Mutating a nanobody against an ATP synthase delta/epsilon domain

The surface this nanobody covers is a patch of beta strands carrying aromatic and aliphatic side chains, bordered by a proline-containing loop and the C-terminal tail. It belongs to the ATP synthase F1 complex delta/epsilon subunit N-terminal domain-containing protein of a Candidatus Saccharibacteria bacterium. Every structure and binding outcome here is computed, not measured.

Target sequence: MAFGKKKAAVAPKEEAKPQKKEELKDEKGKPLMHVKVYAPFKNYFDEPAYSISAENHTGPFDILPRHHNFMTLMSACEMKIVAPTGDKTIRITRAVMHVKADQVVVFLDV

Starting nanobody: QVQLQESGGGSVQAGGSLTLSCAASGYTSGINLVGWFRQAPGKENEGVAAILGYTGSKTYADSVKGRFTISRDNAKDTVYLRMNSLKPEDTAIYYCASRNLDIDVSGEWRYWGQGTQVTVSS

Predicted complex (target, then binder):
Amino acid sequence: MAFGKKKAAVAPKEEAKPQKKEELKDEKGKPLMHVKVYAPFKNYFDEPAYSISAENHTGPFDILPRHHNFMTLMSACEMKIVAPTGDKTIRITRAVMHVKADQVVVFLDV
Amino acid sequence: QVQLQESGGGSVQAGGSLTLSCAASGYTSGINLVGWFRQAPGKENEGVAAILGYTGSKTYADSVKGRFTISRDNAKDTVYLRMNSLKPEDTAIYYCASRNLDIDVSGEWRYWGQGTQVTVSS
């Protein structure tokens, strides 16, 4: 097999991801948002969630599904994610959170 | 479309230094993460260093901490990887990559350069 002809980096995928137009909900119709928490080279969480609780320079805050677009630098905190699979806590030193269209991306180690 | 061009690869003796450059063009607005990956013969592609344009924050793989430094010149849209105290184990093709932290939760590094060879001999 000539897989390693170049042994080059993974070629970029030119595939455009469809925008998510459907509201994400659980079996009972309760709203969900998709939450992804990662560092540049490591993933920590990638699941639907009911809420996130965290802190920034103004204090504690919560993100729920259908939240408007929002971006913040997060302060040191224990970020709590409430999800159908159970509650998760991730210790944050500093992170950037970006909320858009029922997607929440938290980038750690900032 | 973001386009990335690496340069600065070459051959060097162990203990030596090289600086790689990644010139970028076509950035759209948003938060961009730029990083370096490497792939040695017979090994999986691995992350080396990344810099977040929004804050200037830097991340390094454990194997390169203290030896490599990533930096960015926003005026020239160029990211650098200064590699000091090079070891034969650092021999690899080095790739520049970029991703936008906007909400496309694919987790993929979307844009890649073509790579530049770094060879460190004993």
């Amino acid at each position: 097999m000539a897989f390693g002809k170049k042994k080059a980096a993974v070629a970029p995928k030119e595939e455009a991801k469809p925008q998510k137009k459907e509201e994400l909900k659980d079996e009972k119709g309760k709203p969900l948002m998709h939450v992804k928490v990662y560092a540049p080279f490591k993933n920590y969480f990638d699941e639907p969630a009911y809420s996130i609780s965290a802190e920034n320079h103004t204090g504690p805050f919560d993100i729920l599904p259908r939240h408007h677009n929002f971006m913040t630098l997060m302060s040191a905190c224990e970020m709590k994610i409430v999800a159908p699979t159970g509650d998760k806590t991730i210790r944050i030193t500093r992170a950037v959170m970006h909320v858009k269209a029922d997607q929440v991306v938290v980038f750690l180690d900032v | 479309q973001v386009q990335l061009q690496e340069s600065g690869g070459g051959s060097v003796q162990a203990g030596g230094s090289l600086t790689l450059s990644c010139a970028a063009s076509g950035y759209t607005s948003g938060i961009n993460l730029v990083g370096w990956f490497r792939q040695a013969p017979g090994k999986e592609n691995e992350g080396v260093a990344a810099i977040l344009g929004y804050t200037g924050s830097k991340t390094y793989a454990d194997s390169v901490k203290g030896r490599f430094t990533i930096s960015r010149d926003n005026a020239k849209d160029t990211v650098y990887l200064r590699m000091n105290s090079l070891k034969p184990e650092d021999t690899a093709i080095y790739y520049c990559a970029s991703r936008n932290l906007d909400i496309d939760v694919s987790g993929e590094w979307r844009y890649w350069g073509q790579g530049t060879q770094v060879t460190v001999s004993s």

Numbering is sequential along each chain, not by an antibody scheme. Target residues are always marked as such, and all others are the binder's. Each mutant is made from, and compared with, the best design so far, which I call the working design.

The first mutant is T55S+S57A+L101F. In CDR2, T55 grazes target V110 and S57 hydrogen bonds to the backbone of target D109 and V110. In CDR3, L101 rests on target F107, with a backbone hydrogen bond to target H98. Once these mutations are introduced, the predicted interaction stays about the same, and they are not kept. The pose shifts and F101 spreads over target Y38, V96, V105 and F107, but those hydrogen bonds vanish, so gains and losses may cancel.

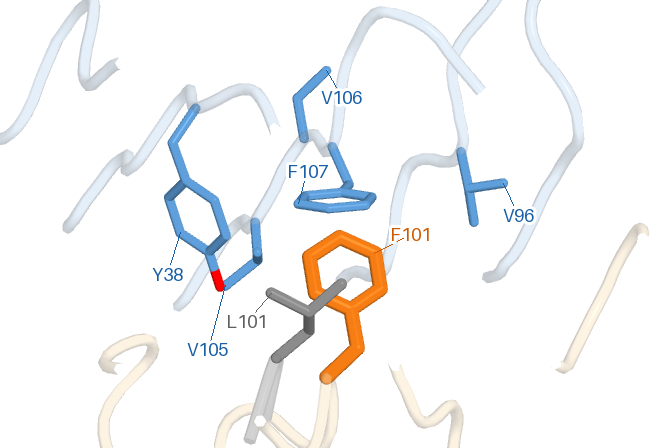
L101F beside target Y38, V96, V105 and F107, with the old side chain gray, the new one orange and target residues blue. These views use one predicted model apiece and draw its polar contacts as dashes; the description keeps to bonds found in a majority of the models.

S57I changes only the serine that bonds to the target's tail and lies against target V110. When you put it into the binder, predicted affinity falls. No reliable pose emerges, though a branched side chain may be too bulky here.

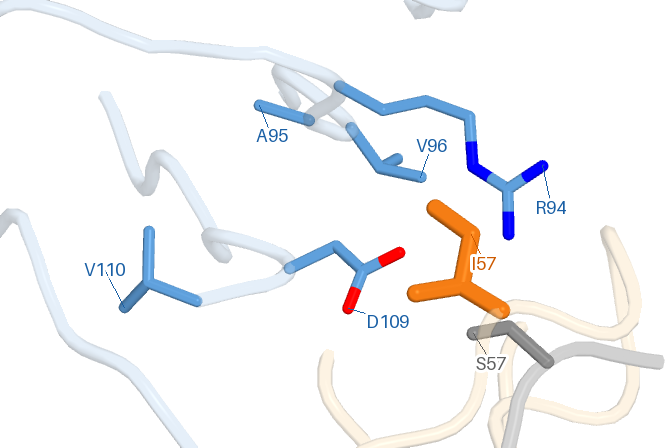
S57I near target R94, V96, D109 and V110.

A50Y+I103E+V105W replaces CDR2's A50, which sits on target P40, and two CDR3 residues. I103 grazes target H98 and K100, while V105 contacts target Q103 and V105 and bonds through its backbone to target K36. Per the model, the combination probably impairs recognition. The pose is uncertain, so crowding at target P40 is only a guess.

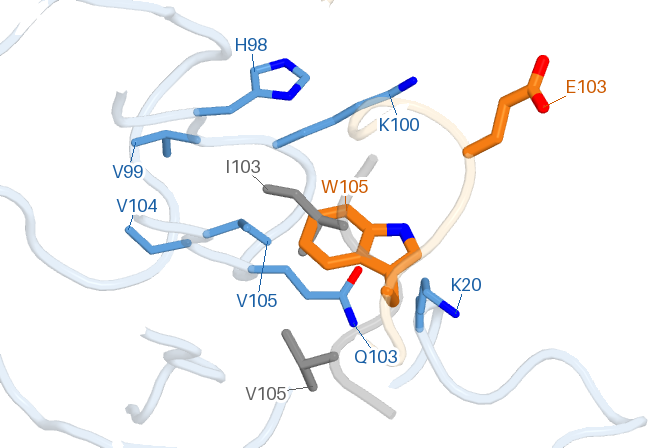
V105W and I103E near target H98, K100, Q103 and V105.

In S106D+Y111K, both in CDR3, S106 starts with a backbone hydrogen bond to target K36, and Y111 has no lasting contact. With the pair introduced, the modelled interaction is essentially unaltered. The pose shifts and D106 only brushes target K36, so the opposite charges apparently make no useful salt bridge.

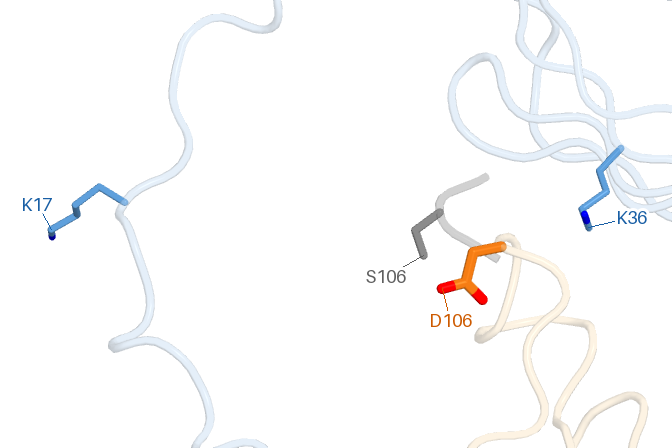
S106D with target K17 and K36.

I103M swaps a residue in light contact with target H98 and K100. When you make this swap, expected affinity holds. In the shifted pose M103 finds no stable partner and Y54 leaves target V96, which suggests neither contact matters much here.

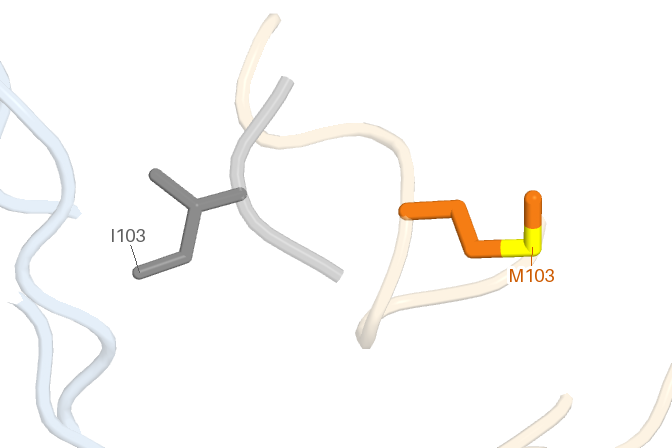
I103M, with the old binder laid onto the new pose and no target residue close enough to draw.

Y111F removes a hydroxyl from a residue with no persistent target contact. Per the model, it probably leaves recognition intact. The pose moves, but F111 is just as unengaged, as you would expect outside the interface.

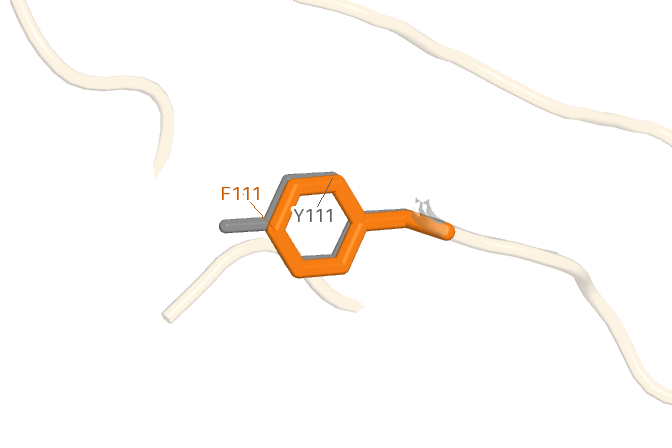
Y111F, with the old binder laid onto the new pose and no target residue within drawing range.

V105P replaces the valine that contacts target Q103 and V105 and bonds to target K36. Once proline is introduced, the computed interaction persists much as before. P105 loses the hydrogen bond and merely skims target Y38 and V105, so the contacts don't explain the tolerance.

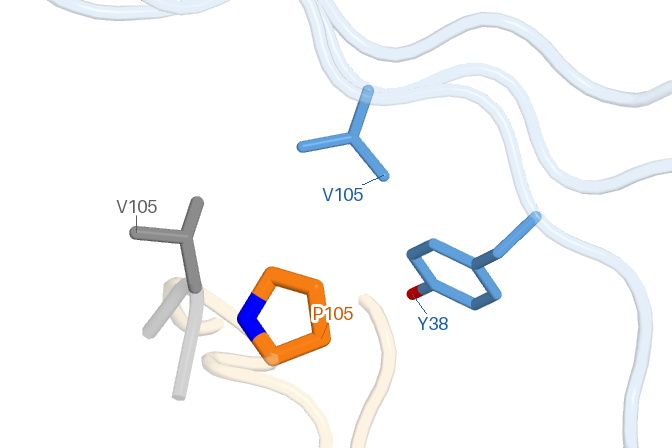
V105P near target Y38 and V105, with the old binder laid onto the new pose.

A50F+S106Y+E108W puts aromatics in place of A50 on target P40, S106 at target K36, and the unengaged E108 of CDR3. When you add all three, predicted affinity drops. The model cannot place this mutant confidently. Both mutants with a ring at position 50 fare worse, hinting at limited room, but neither isolates that change.

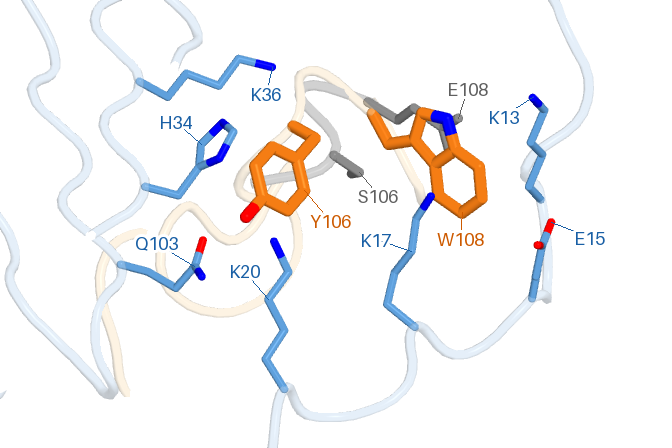
S106Y and E108W laid onto the earlier pose, near target K17, H34, K36 and Q103.

L101I, still on the starting sequence, alters the leucine that lies on target F107 and bonds to target H98. Per the model, it probably enhances recognition, and this becomes the working design. The pose shifts, and I101 keeps target F107 while losing the hydrogen bond. Branching nearer the backbone may shape the loop better for this aromatic surface.

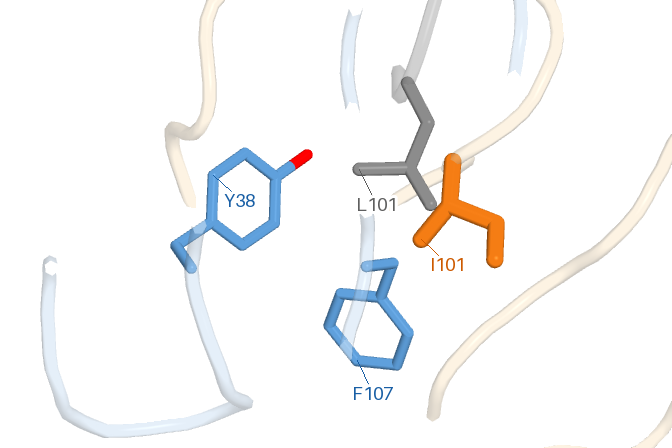
L101I with target Y38 and F107.

I31F+D102T changes CDR1's I31, which rests on target M71, and CDR3's D102, whose backbone bonds to target H98. Once both are introduced, the predicted interaction strengthens, and they are carried forward. F31 stays on target M71, T102 leans on target H98, and the I101 backbone gains a hydrogen bond to target Y38, although S57, S106 and W109 lose hydrogen bonds. Aromatic rings generally pair well with methionine, but either mutation could be responsible.

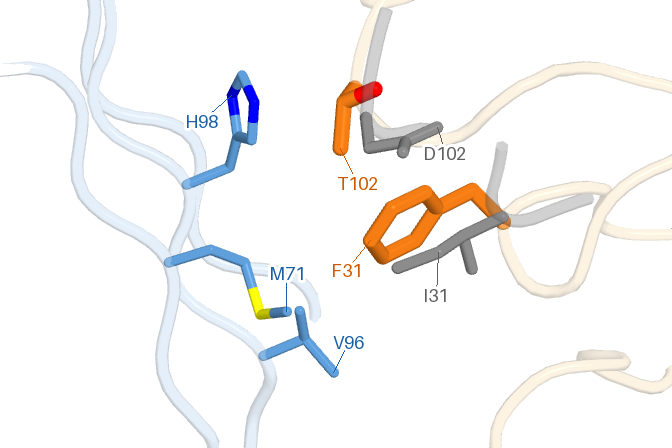
D102T and I31F near target M71, V96 and H98, with the old binder laid onto the new pose.

L52R+Y54N+G107M affects CDR2, where L52 now lies on target F107 and Y54 on target L73 and V96, and CDR3, where G107 grazes target K36. When you put these in, computed affinity falls sharply. There is no trustworthy pose, but polar side chains plausibly suit this hydrophobic patch poorly.

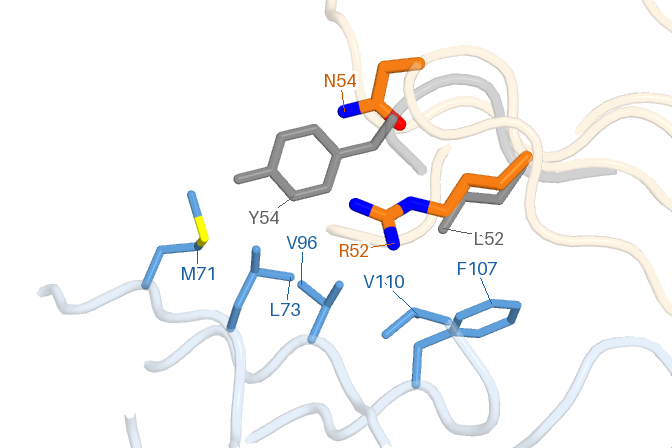
L52R and Y54N laid onto the earlier pose, near target M71, L73, V96 and F107.

S57G removes a side chain that touches target V110 and bonds to the backbone of target D109. Per the model, it probably improves recognition, so it joins the working design. G57 hardly meets target D109, while W109 gains packing against target P40. Since alanine was tolerated in the first mutant and isoleucine was unfavorable, a small, flexible residue may let the binder settle beside the tail.

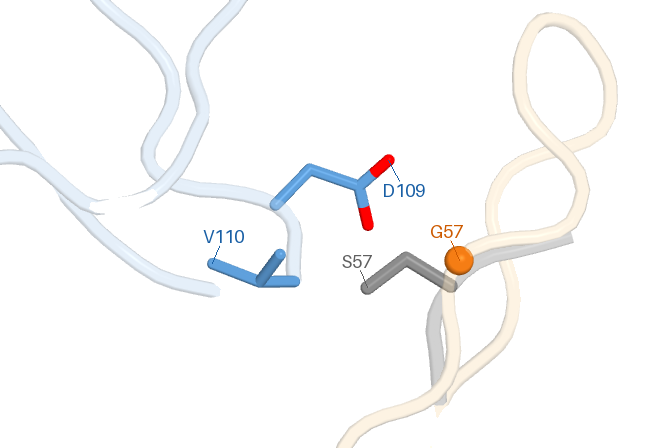
S57G with target D109 and V110.

R99G strips out the CDR3 arginine lying against target Y38. Once it is introduced, the modelled interaction weakens greatly. G99 makes no steady contact, the pose shifts, and the backbone bonds from I101 to target Y38 and from V105 to target K36 disappear. New I103 contacts with target H98 and Q103 do not compensate. The arginine likely both covers the tyrosine and braces CDR3.

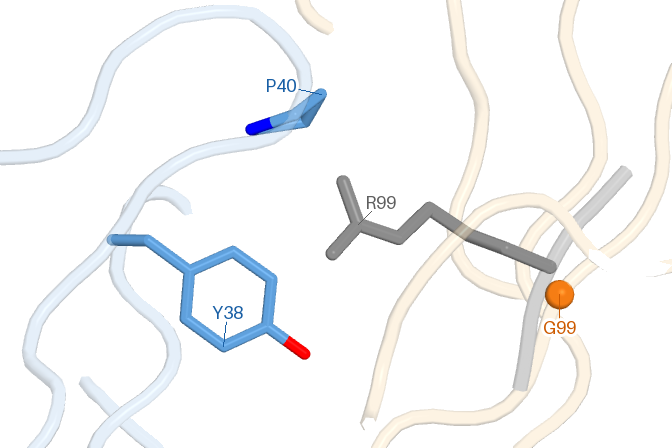
R99G with target Y38 and P40.

In G53L+Y54L+S106G, CDR2's G53 starts without a stable contact, Y54 by now only skims target M71 and V96, and S106 brushes target K36. When you put these into the binder, predicted affinity rises, and all three are kept. The new residues scarcely touch the target, but F31 gains target H98, T55 settles on target V110, and T59 takes over from T55 in hydrogen bonding to target D109. The benefit seems indirect, perhaps through loop shape, and cannot be assigned to one mutation.

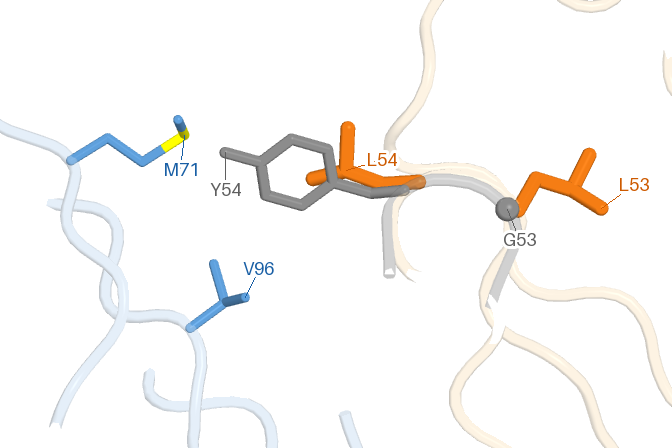
Y54L and G53L near target M71 and V96.

T55Y+I101W+G106D replaces T55 on target V110, I101 at target Y38 and F107, and G106 beside target K36. Per the model, the trio probably impairs recognition. Y55 adds target V96, and W101 extends over target M71, V96, H98 and V105, while F31 loses target H98. The tryptophan may compete with F31 for space, so touching more residues need not mean a better fit.

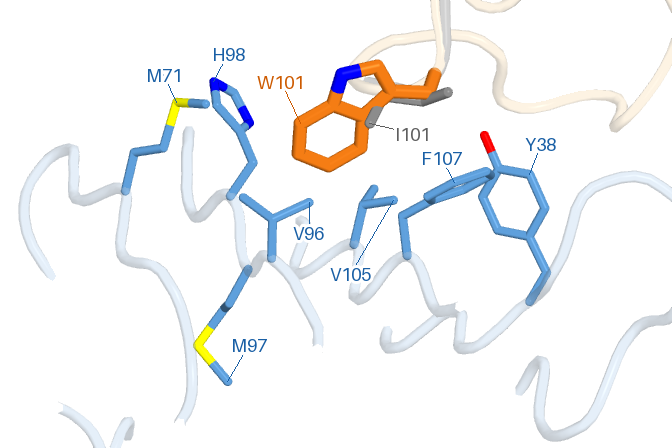
I101W among target Y38, M71, V96, H98 and F107, with the old binder laid onto the new pose.

I101L restores the original leucine where isoleucine contacts target F107 and bonds to target Y38. Once it is back, the predicted interaction weakens substantially. L101 touches both rings but lacks the backbone bond, and the shifted pose costs T55 its packing on target V110 and T59 its bond to target D109. Side-chain shape here seems to influence how CDR2 sits as well.

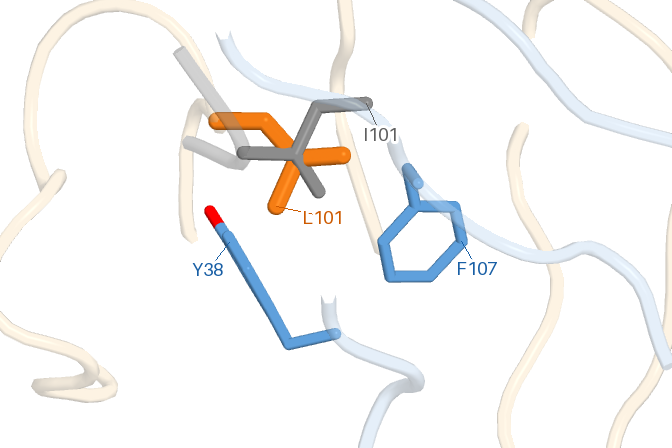
I101L with target Y38 and F107.

F31Y+T55P changes F31, on target M71 and H98, and T55, on target V110. When you introduce the pair, expected affinity falls. Y31 keeps target M71 but trades target H98 for target V96, and P55 stays on target V110. Either the added hydroxyl or proline's rigidity could be the cause.

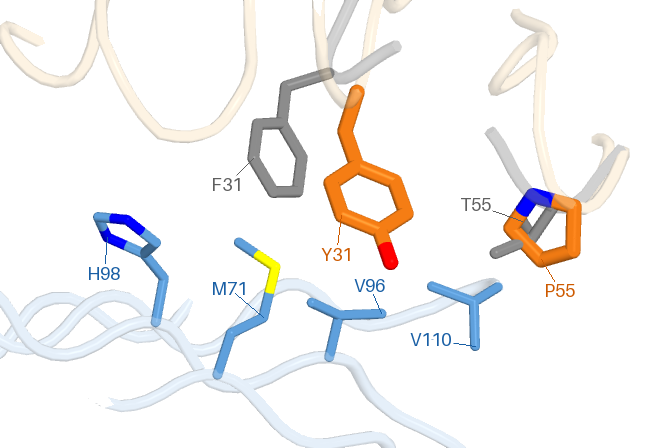
F31Y and T55P with target M71, V96, H98 and V110.

L52A+G57A+I101N alters L52 and I101, both on target F107, and G57, which skims target D109 and V110. Per the model, it probably impairs recognition severely. In the shifted pose A52 moves to target V110, N101 stays on target F107 without the bond to target Y38, L33 leaves target F107, and A50 leaves target P40. Thinner hydrophobic cover over target F107 is a likely reason.

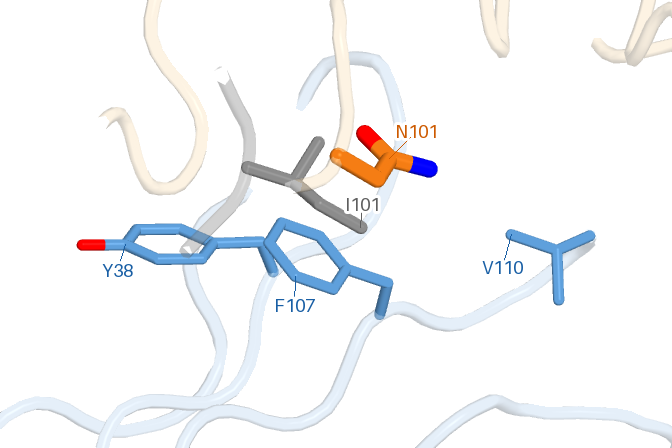
I101N with target Y38, F107 and V110.

L52W enlarges the leucine resting on target F107. Once it is introduced, the computed interaction weakens markedly. W52 reaches target F107 and V110 and bonds to the backbone of target D109, but the pose shifts: F31 loses target H98, T55 loses target V110, and T59 loses its bond to target D109. The indole seems to gain its contacts by displacing its neighbors.

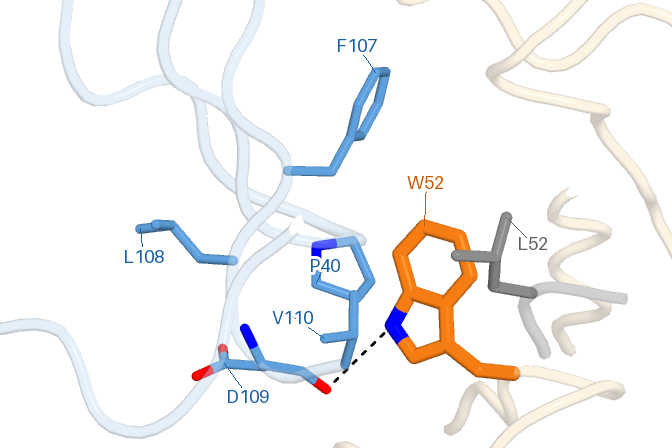
L52W with target P40, F107, D109 and V110.

The best design overall is I31F+G53L+Y54L+S57G+L101I+D102T+S106G, predicted to bind far better than the start and modelled with a confident interface.

Final sequence: QVQLQESGGGSVQAGGSLTLSCAASGYTSGFNLVGWFRQAPGKENEGVAAILLLTGGKTYADSVKGRFTISRDNAKDTVYLRMNSLKPEDTAIYYCASRNITIDVGGEWRYWGQGTQVTVSS

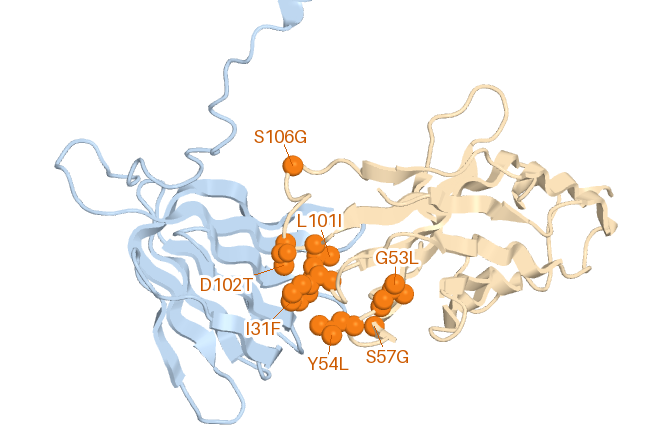
The whole final complex, with the target pale blue, the binder pale orange and side chains that differ from the start as orange spheres.

The predictions favor medium-sized hydrophobic side chains around target F107, supplied by L33, L52 and I101, with isoleucine clearly preferred to leucine at 101. They also favor keeping R99 on target Y38, despite the like charge of nearby target K36, and glycine at 57 beside the tail. F31 and T102, supported only as a pair, cover target M71 and H98. F37, A50, T59 and W109 surround the loop at target P40 and F41, while threonines 55 and 59 hold target V110 and D109 respectively.

Positions 103, 105, 106 and 111 tolerate some change. The model disfavors tryptophan at 52, isoleucine at 57 and glycine at 99. On the weaker evidence of combined mutants, also avoid aromatics at 50, polar residues at 52 or 101, and tryptophan at 101.